The target is a plasmid stabilization protein from Halobacteria, possibly a single domain of it. The site is a stretch of strands and adjoining loops, where several glutamates lie among neutral polar and small hydrophobic side chains.

Target sequence: MNRSRTTRRVLLAGGAAAFGAAIAGCTGDSDSGSGSGSGDDNAVMAGTRNQPTAFVPEELEVSAGTTVTWEWGTDNHNIHVQNQPEGADWPGESEVFNEGHEYSYTFEIPGTYEYICQPHASRGMAGAIVVEE

The binder is an antibody Fv, starting from: VH: EVQLQESGPSLVKPSQTLSLTCSVTGDSVTSKFWSWIRKFPGNKLEYMGYIRRSGKTYYHPSLKSRISITRDTSKNQYYLQLNSVTTEDTATYYCASFSGGVWGAGTTVTVSS VL: DIVLTQSPATLSVTPGDSVSLSCRASQSIDKILHWYQQKSHESPRLLIKYASYRMSGIPSRFSGSGSGTDFTLSINSVETEDFGMYFCQQRRSNPYTFGGGTKLEIK

Predicted structure:
């Protein structure tokens, strides 16, 4: 009985299944609206091997009610919220974590949310989530 | 290394449409949000708007009836179109990344008869 | 619209002087204030984000401080390459706005 298959894919690919409640990359959709969406649409890497001090993608656009997942691909990152719409209460992930950590948040209030990685802010490690109706 | 370069006319007559191109190298025009910003004589800067990774746009409210920001992914370019220009649209126009970390060199456009 | 007022409009100094440039917002923008430098015939260069985070490649003689409505860019021991225009920008809310600039020039 295998339950673990879904955990990993749901979290990372989350972008795909879970987080893709299928958006964006779902652009593909050319064909159908079925929604297996792409996890990439709702997922952000906190560092990658090629960009160890960046959020990838740097900017992400989602609909209100979407859950975004961050995965730490390298060490020594946090999510320190800099700007968010009035009424929003996104706390970020204020403690510093290393590779393999994951964090998710569901964005309900439309507007622009901006954040940094405090350990790497001087290197420009920052990102934005634009939440639409 | 991301680089941006504006191109387009340096002189446009009143009531015409100003059209500018930003060529993006070192990154895909669909991987980030991209902006247009202008600087008037006298050093006043105005944030005109931006295009998102999806192709949707944000425009400064004072420009929204005249402005269009679009892109062409096959050429890796994005564009500014400003309709019905007046001499008050004379400015240096910049393309820039949304974050403000990368700017083009700027192109000066004069609106004059 | 959130108005940013920069002062002084012009600051004349000798290389080696230390200076402070002011940016005041018409309402609180928390720390969502960025500083740009623009030298003659160049495009703007981002110096500092979120009031105090100096960007990579920017000399340590540049620093920023402030929150709410009052912000300062400080340059310790101005060098000849520092002369030019300095602009603040708020990104607390759309439309994003810039200050009118401070010209830093040689005395």
């Amino acid at each position: 009985m295998n339950r673990s298959r879904t955990t990993r894919r749901v979290l990372l690919a989350g972008g795909a299944a879970a987080f893709g409640a299928a958006i964006a990359g779902c652009t593909g959709d050319s064909d159908s609206g079925s929604g297996s969406g792409s996890g990439d649409d709702n997922a952000v890497m906190a560092g990658t091997r090629n960009q160890p001090t960046a959020f990838v993608p740097e900017e992400l656009e989602v609909s209100a009610g979407t859950t975004v997942t961050w995965e730490w691909g390298t060490d020594n990152h946090n999510i320190h919220v800099q700007n968010q719409p009035e009424g929003a209460d996104w706390p970020g992930e204020s403690e510093v974590f290393n590779e393999g950590h994951e964090y998710s948040y569901t964005f309900e209030i439309p507007g622009t949310y901006e954040y940094i990685c405090q350990p790497h802010a001087s290197r420009g490690m920052a990102g934005a989530i634009v939440v639409e109706e | 290394e991301v680089q941006l370069q504006e191109s387009g006319p340096s002189l446009v007559k009143p009531s015409q449409t100003l059209s500018l191109t930003c060529s993006v190298t070192g990154d895909s025009v669909t991987s980030k949000f991209w902006s247009w910003i202008r600087k008037f004589p006298g050093n006043k800067l105005e944030y005109m708007g931006y295009i998102r990774r999806s192709g949707k746009t944000y425009y400064h409210p004072s420009l929204k009836s005249r402005i269009s920001i679009t892109r062409d992914t096959s050429k890796n370019q994005y564009y500014l179109q400003l309709n019905s220009v007046t001499t008050e649209d004379t400015a240096t126009y910049y393309c820039a990344s949304f974050s403000g970390g990368v700017w083009g060199a700027g192109t000066t456009v004069t609106v004059s008869s | 619209d959130i108005v940013l007022t920069q002062s002084p409009a012009t600051l004349s100094v000798t290389p080696g002087d230390s200076v402070s440039l002011s940016c005041r917002a018409s309402q609180s923008i928390d720390k969502i204030l960025h500083w740009y430098q623009q030298k003659s015939h160049e495009s703007p260069r981002l110096l500092i984000k979120y009031a105090s985070y100096r960007m990579s490649g920017i000399p340590s003689r540049f620093s920023g401080s402030g929150s709410g409505t009052d912000f300062t860019l400080s340059i310790n021991s101005v060098e000849t390459e520092d002369f030019g225009m300095y602009f603040c920008q708020q990104r607390r809310s759309n439309p994003y706005t810039f200050g009118g600039g401070t010209k830093l020039e040689i005395k």

Binder residues carry HC (heavy chain) or LC (light chain), and unprefixed residues belong to the target. Numbering runs sequentially along each chain. Every structure and effect reported here is computed, not measured.

At the start, the HC faces an acidic patch of Glu59, Glu61 and Glu132, with Val130 alongside. The LC covers Gln82, Asn83, Glu114 and Ile116 and reaches the loop around Ser122. Each variant is built on the best design so far, called the reference.

The first variant has serine in place of LC Arg54, a CDR-L2 residue that only grazes Ser122. It should bind the target about as well as the reference. The serine lies at the fringe of Ala121 and Ser122, so neither side chain seems to contribute much. The arginine stays.

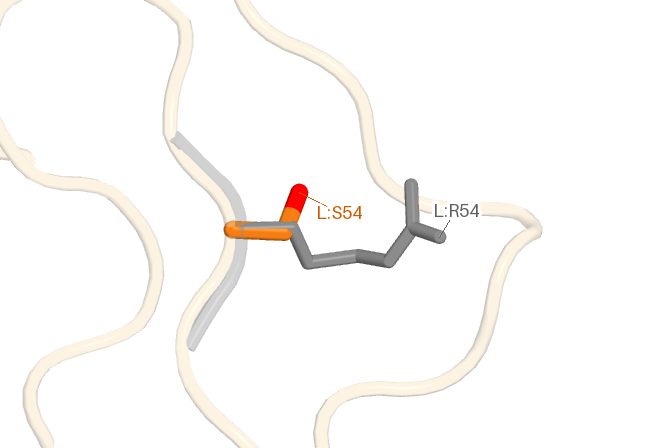
Serine in place of LC Arg54, with the old side chain gray and the new one orange; target residues, blue in close-ups, are too distant to appear here. The close-ups each come from a single predicted structure, whose polar contacts are dashed; only those that persist from model to model count as bonds in the text.

Next come lysine in place of HC Ser54, glutamate in place of HC Phe98 and phenylalanine in place of LC Tyr96. The old residues respectively hydrogen-bond to Glu61, rest against Glu59, and brush Thr112 and Glu114. With these in the binder, predicted affinity falls sharply. The complex cannot be modelled reliably. A glutamate beside Glu59 may be repelled, but its share cannot be separated from the others.

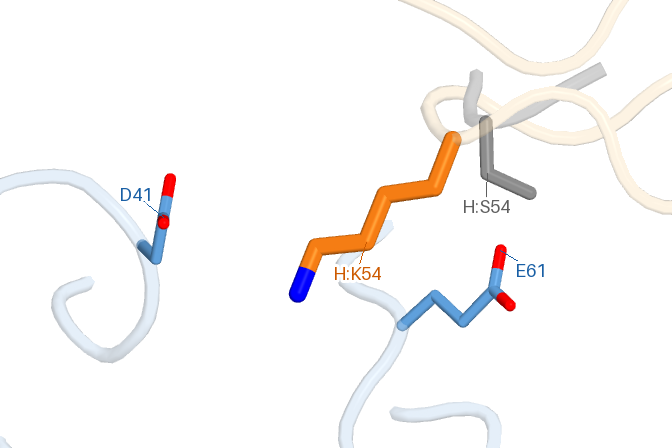
Lysine in place of HC Ser54, with target Asp41 and Glu61.

In CDR-L3, lysine goes in place of LC Arg92 and glutamate in place of LC Asn94. The arginine hydrogen-bonds to Asn83 and the Gln84 backbone, while the asparagine has no stable partner. For this binder, the pair is predicted to help binding. LC Lys92 keeps only the backbone bond to Asn83, LC Glu94 just reaches Thr112, and HC Arg52 settles against Glu61. These contacts do not clearly explain the gain. Both replacements enter the reference.

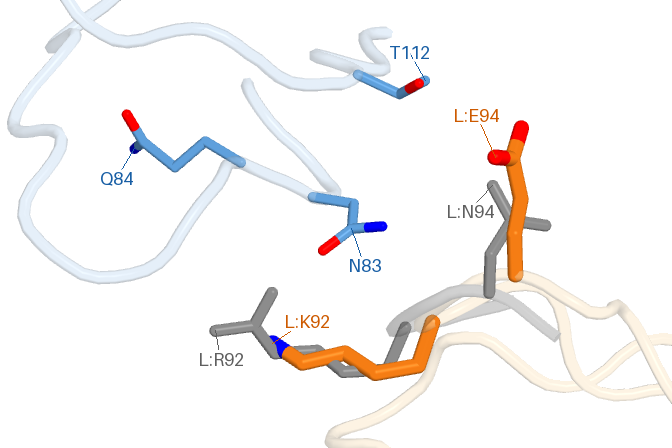
Lysine in place of LC Arg92 and glutamate in place of LC Asn94, with target Asn83, Gln84 and Thr112.

Tyrosine goes in place of HC Phe33, whose ring lies against Glu59 and Val130 and whose backbone bonds to Glu59. Here is what the added hydroxyl does: it greatly lowers predicted affinity. The local contacts persist, though LC Arg91 loses its salt bridge to Glu114. A hydroxyl may be costly to bury near Val130, but the contacts leave the size of the drop unexplained.

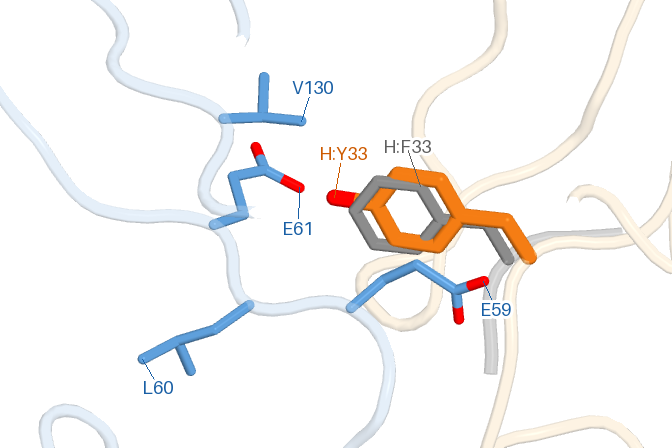
Tyrosine in place of HC Phe33, with target Glu59, Leu60, Glu61 and Val130.

The next variant has phenylalanine in place of HC Arg53, which leans on Pro57 and hydrogen-bonds to the Glu59 backbone. It should bind less tightly than the reference. The ring gives up both contacts and merely skims Glu61, although HC Arg52 now meets Val130. The likely cost is the loss of a hydrogen-bond donor and a positive charge beside the acidic patch.

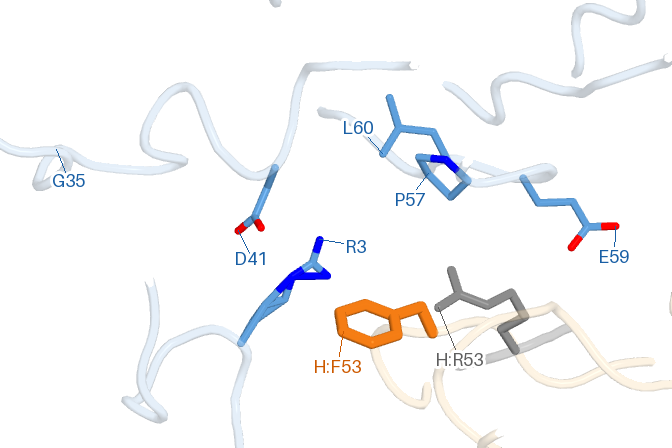
Phenylalanine in place of HC Arg53, with target residues including Pro57, Glu59 and Leu60.

Isoleucine in place of HC Phe33 is paired with phenylalanine in place of LC Tyr53. The old HC ring covers Glu59 and Val130, and the LC ring covers Ile116 and Ala121. When both go in, computed affinity drops steeply. No dependable binding arrangement emerges. Branched isoleucine may fit poorly where a flat ring lay, or the lost hydroxyl may matter.

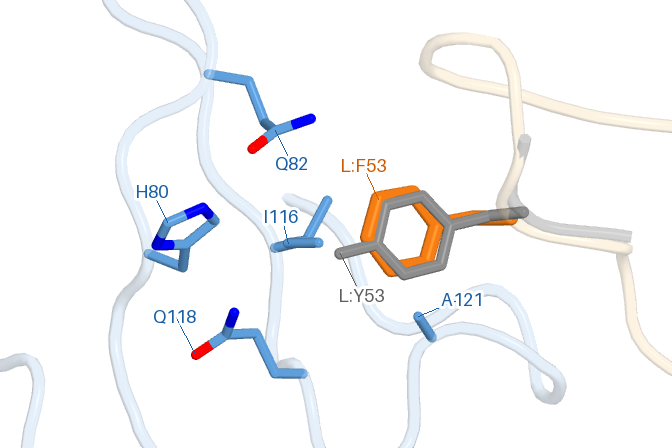
Phenylalanine in place of LC Tyr53, with target His80, Gln82, Ile116, Gln118 and Ala121.

Aspartate goes in place of both LC Ser56, which shares a backbone hydrogen bond with Ser122, and LC Tyr96, which brushes Thr112. The combination is expected to hinder binding. LC Asp56 keeps the backbone bond, adds another hydrogen bond to Ser122 and lies against Ser122 and Arg123. However, LC Asp96 has no lasting contact, LC Arg91 loses its salt bridge to Glu114, and LC Lys92 loses its backbone bond to Asn83. Disturbance of CDR-L3 plausibly outweighs the local gains.

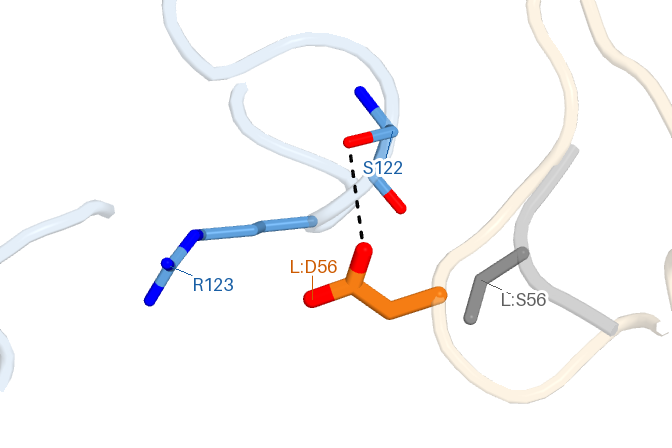
Aspartate in place of LC Ser56, with target Ser122 and Arg123.

Another variant puts glutamate in place of both HC Phe33 and HC Arg52, and arginine in place of HC Phe98. Both rings touch Glu59, HC Phe33 also covers Val130, and HC Arg52 forms salt bridges with Glu61 and Glu132. The modelled effect is a large loss of affinity. The binder has no trustworthy placement. Charge repulsion at the acidic patch is a reasonable suspect, as is the removal of both rings.

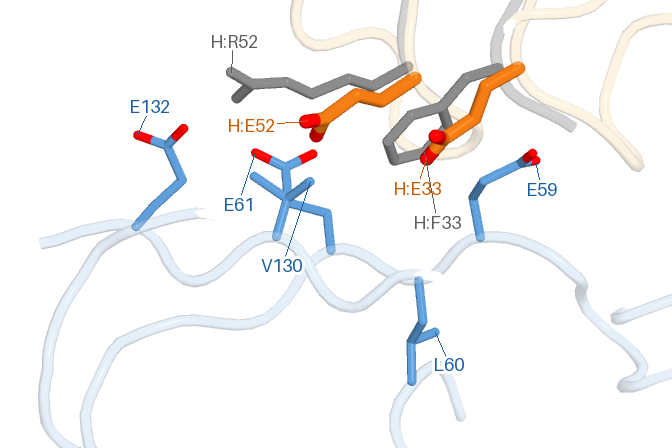
Glutamate in place of HC Phe33 and HC Arg52, overlaid on the reference pose with target Glu59, Glu61, Val130 and Glu132.

Asparagine goes in place of LC Ile32, aspartate in place of LC Met55 and tyrosine in place of LC Ser56. The isoleucine rests on Asn83, the methionine grazes Ala121 and Ser122, and the serine bonds to the Ser122 backbone. This variant should bind more tightly than the reference. LC Asn32 still meets Asn83, LC Asp55 skirts Ser122 and Gly124, and LC Tyr56 trades the backbone bond for packing against Arg123. LC Tyr50 also closes onto Glu114. An aromatic ring against arginine is often favorable, though no single replacement can take the credit. All three are carried forward.

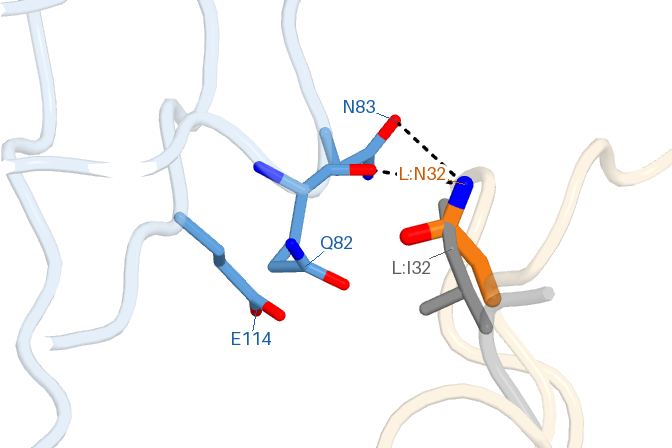
Asparagine in place of LC Ile32, with target Gln82, Asn83 and Glu114.

In CDR-H3, tryptophan goes in place of HC Phe98, which lies against Glu59. With this replacement, predicted affinity rises. The larger ring spans Glu59, Thr112, Glu114 and Ala128, probably filling space that phenylalanine leaves open. HC Phe33 now touches Glu61, and the backbones of HC Arg53 and HC Ser54 bond to it. The salt bridges from HC Arg52 to Glu61 and LC Arg91 to Glu114 disappear, so neither seems indispensable. This becomes the reference.

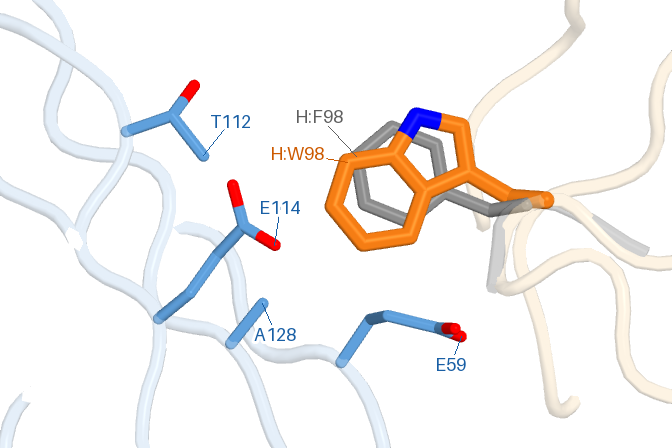
Tryptophan in place of HC Phe98, with target Glu59, Thr112, Glu114 and Ala128.

Serine then goes in place of LC Asn32, which sits against Asn83. For this binder, the replacement is predicted to be roughly binding-neutral. Serine makes only glancing contact with Gln82 and Asn83, suggesting that close packing here matters little. The reference keeps asparagine.

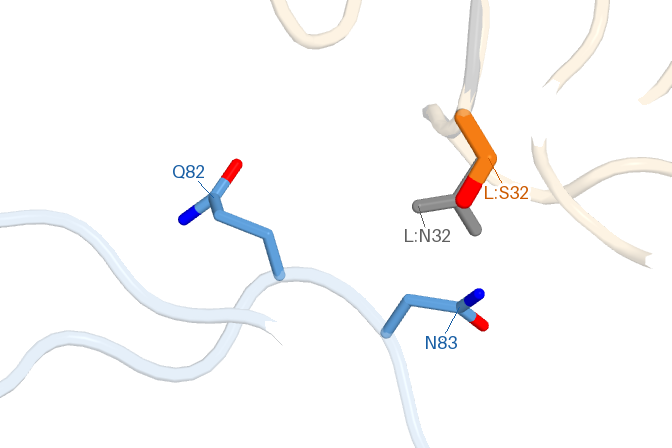
Serine in place of LC Asn32, with target Gln82 and Asn83 and the reference overlaid on the variant's pose.

CDR-L2 receives valine in place of LC Tyr50, tyrosine in place of LC Arg54 and leucine in place of LC Tyr56. LC Tyr50 lies across Gln82, Glu114 and Ile116 and hydrogen-bonds to Glu114. LC Arg54 grazes Ala121 and Ser122, and LC Tyr56 rests on Arg123. Here is what the set does: it lowers computed affinity substantially. Valine reaches only Gln82 and Asn83, the new tyrosine finds no stable partner, and leucine touches Ser122 and Arg123. Bonds rearrange elsewhere, with LC Lys92 losing those to Asn83. New salt bridges from HC Lys32 to Glu58 and HC Arg52 to Glu61 do not compensate. Losing the ring over Glu114 and Ile116 probably contributes.

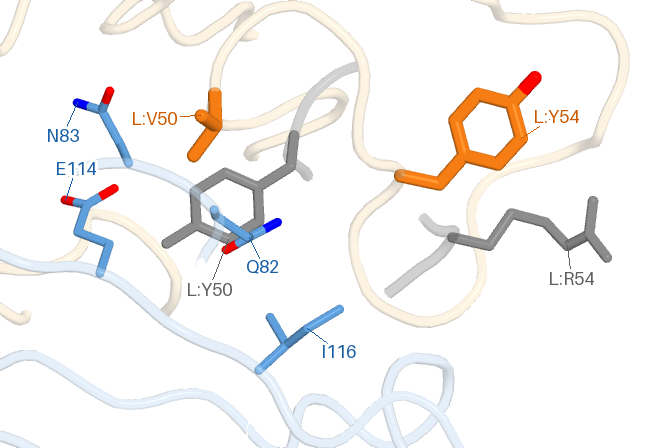
Valine in place of LC Tyr50 and tyrosine in place of LC Arg54, with target Gln82, Asn83, Glu114 and Ile116.

The next variant has arginine in place of HC Lys32, leucine in place of framework LC Lys49 and phenylalanine in place of LC Tyr50. The HC lysine lightly touches Glu58 and Glu59, the LC lysine skims Gly124 through Ala126, and the tyrosine bonds to Glu114. It should bind far less tightly than the reference. The binder shifts, none of the new residues holds a contact, and the HC backbone bonds to Glu61 vanish. The missing hydroxyl may be involved, but so may either lysine replacement.

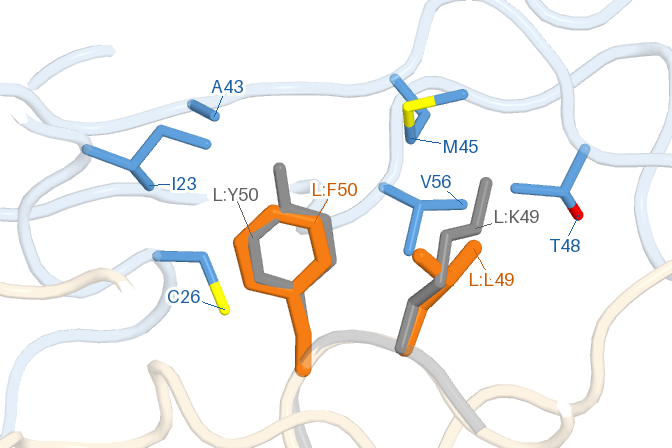
Phenylalanine in place of LC Tyr50 and leucine in place of LC Lys49, with the reference overlaid on the variant's pose and target residues including Ala43, Met45 and Thr48.

Threonine goes in place of HC Ser54, arginine in place of LC Tyr50 and phenylalanine in place of LC Tyr53. The serine bonds to Glu61, and both tyrosines cover Ile116, with LC Tyr50 also bonding to Glu114. When these enter the binder, expected affinity falls a long way. The predicted complex is too uncertain to read contacts from. Arginine could in principle pair with Glu114, but may not reproduce the ring's packing.

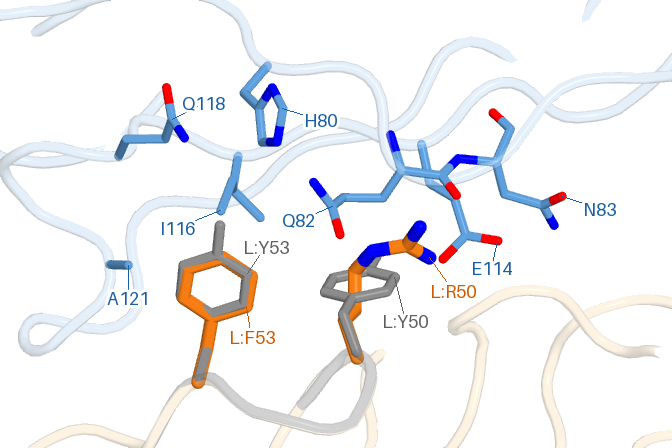
Arginine in place of LC Tyr50 and phenylalanine in place of LC Tyr53, overlaid on the reference pose with target Gln82, Glu114, Ile116 and Ala121.

Tyrosine in place of HC Arg53 comes with phenylalanine in place of both LC Asn32 and LC Tyr50. The arginine engages Pro57, Glu59 and Glu61, the asparagine Asn83, and the old tyrosine Gln82, Glu114 and Ile116. Together, these are predicted to hinder binding severely. No convincing complex forms. Polar contacts on both chains may be lost at once, though the cause cannot be isolated.

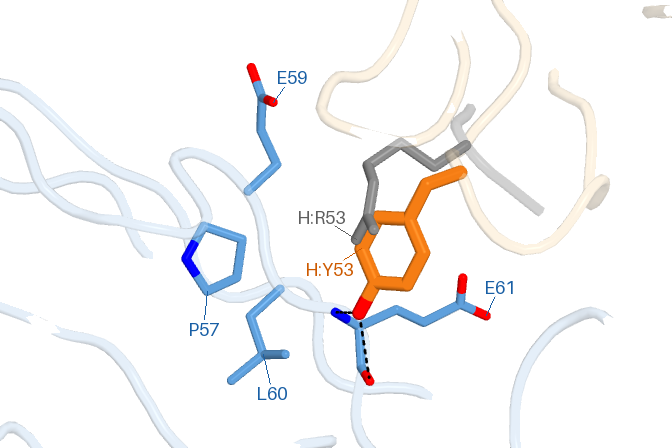
Tyrosine in place of HC Arg53, with target Pro57, Glu59, Leu60 and Glu61.

Glutamine goes in place of LC Asn32, next to Asn83, and tryptophan in place of LC Tyr50, over Gln82, Glu114 and Ile116. The effect on this binder is a much lower predicted affinity. Both new residues keep the old contacts, including the Glu114 hydrogen bond, and tryptophan also reaches Asn83. Across the interface, Glu61 loses its contact with HC Phe33 and its bonds to the HC backbone, while HC Lys32 and HC Arg52 gain salt bridges. The added bulk may nudge the HC out of position.

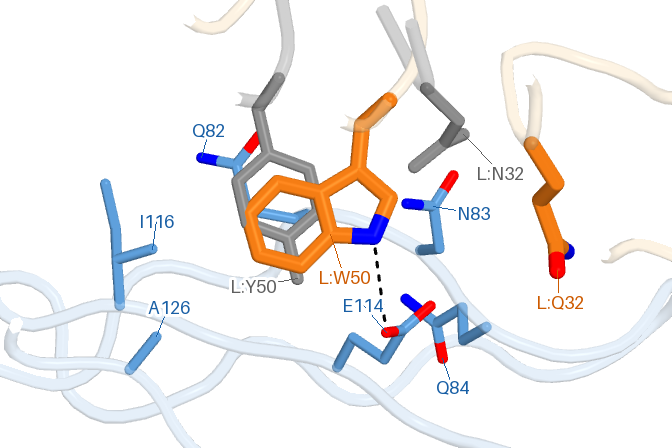
Tryptophan in place of LC Tyr50 and glutamine in place of LC Asn32, with target residues including Gln82, Asn83, Glu114 and Ile116.

The best design overall carries HC Trp98 with LC Asn32, LC Asp55, LC Tyr56, LC Lys92 and LC Glu94. It is predicted to bind far better than the start, with a confidently modelled interface.

Final sequence: VH: EVQLQESGPSLVKPSQTLSLTCSVTGDSVTSKFWSWIRKFPGNKLEYMGYIRRSGKTYYHPSLKSRISITRDTSKNQYYLQLNSVTTEDTATYYCASWSGGVWGAGTTVTVSS VL: DIVLTQSPATLSVTPGDSVSLSCRASQSIDKNLHWYQQKSHESPRLLIKYASYRDYGIPSRFSGSGSGTDFTLSINSVETEDFGMYFCQQRKSEPYTFGGGTKLEIK

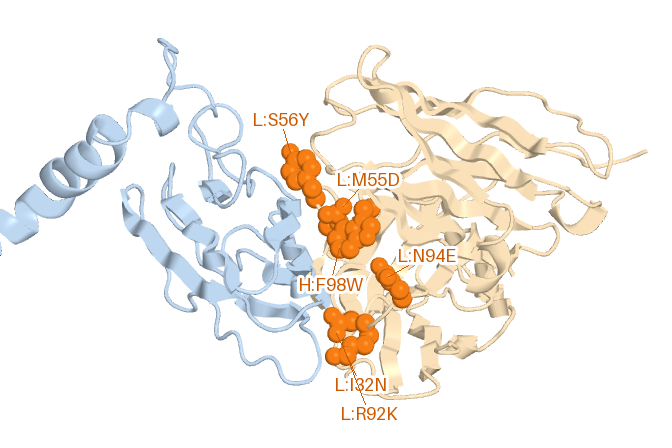
The whole final complex, with the target pale blue, the binder pale orange and side chains that differ from the start as orange spheres.

On the HC, the predictions favor aromatic packing bordered by basic and hydrogen-bonding residues. The clearest evidence comes from single replacements: tryptophan at HC 98 to span Glu59 to Ala128, phenylalanine over tyrosine at HC 33 against Val130, and arginine over phenylalanine at HC 53 to reach the Glu59 backbone. HC Ser54 bonds to Glu61, while HC Arg52 and HC Lys56 pair with Glu132.

On the LC, they favor tyrosine at LC 50, offering a ring to Ile116 and a hydroxyl to Glu114. Every variant replacing it fares far worse, though each carries other changes too. LC Tyr53 on Ile116 and Ala121, LC Tyr56 on Arg123, and backbone bonds from LC 91 and LC 92 to Asn83 complete the interface. LC 32 and LC 54 each tolerate serine.

The predictions argue against acidic side chains facing the glutamate patch and against disturbing the backbone bonds to Glu61 and Asn83. They also caution against judging by added contacts alone, since extra salt bridges or hydrogen bonds can accompany weaker predicted binding.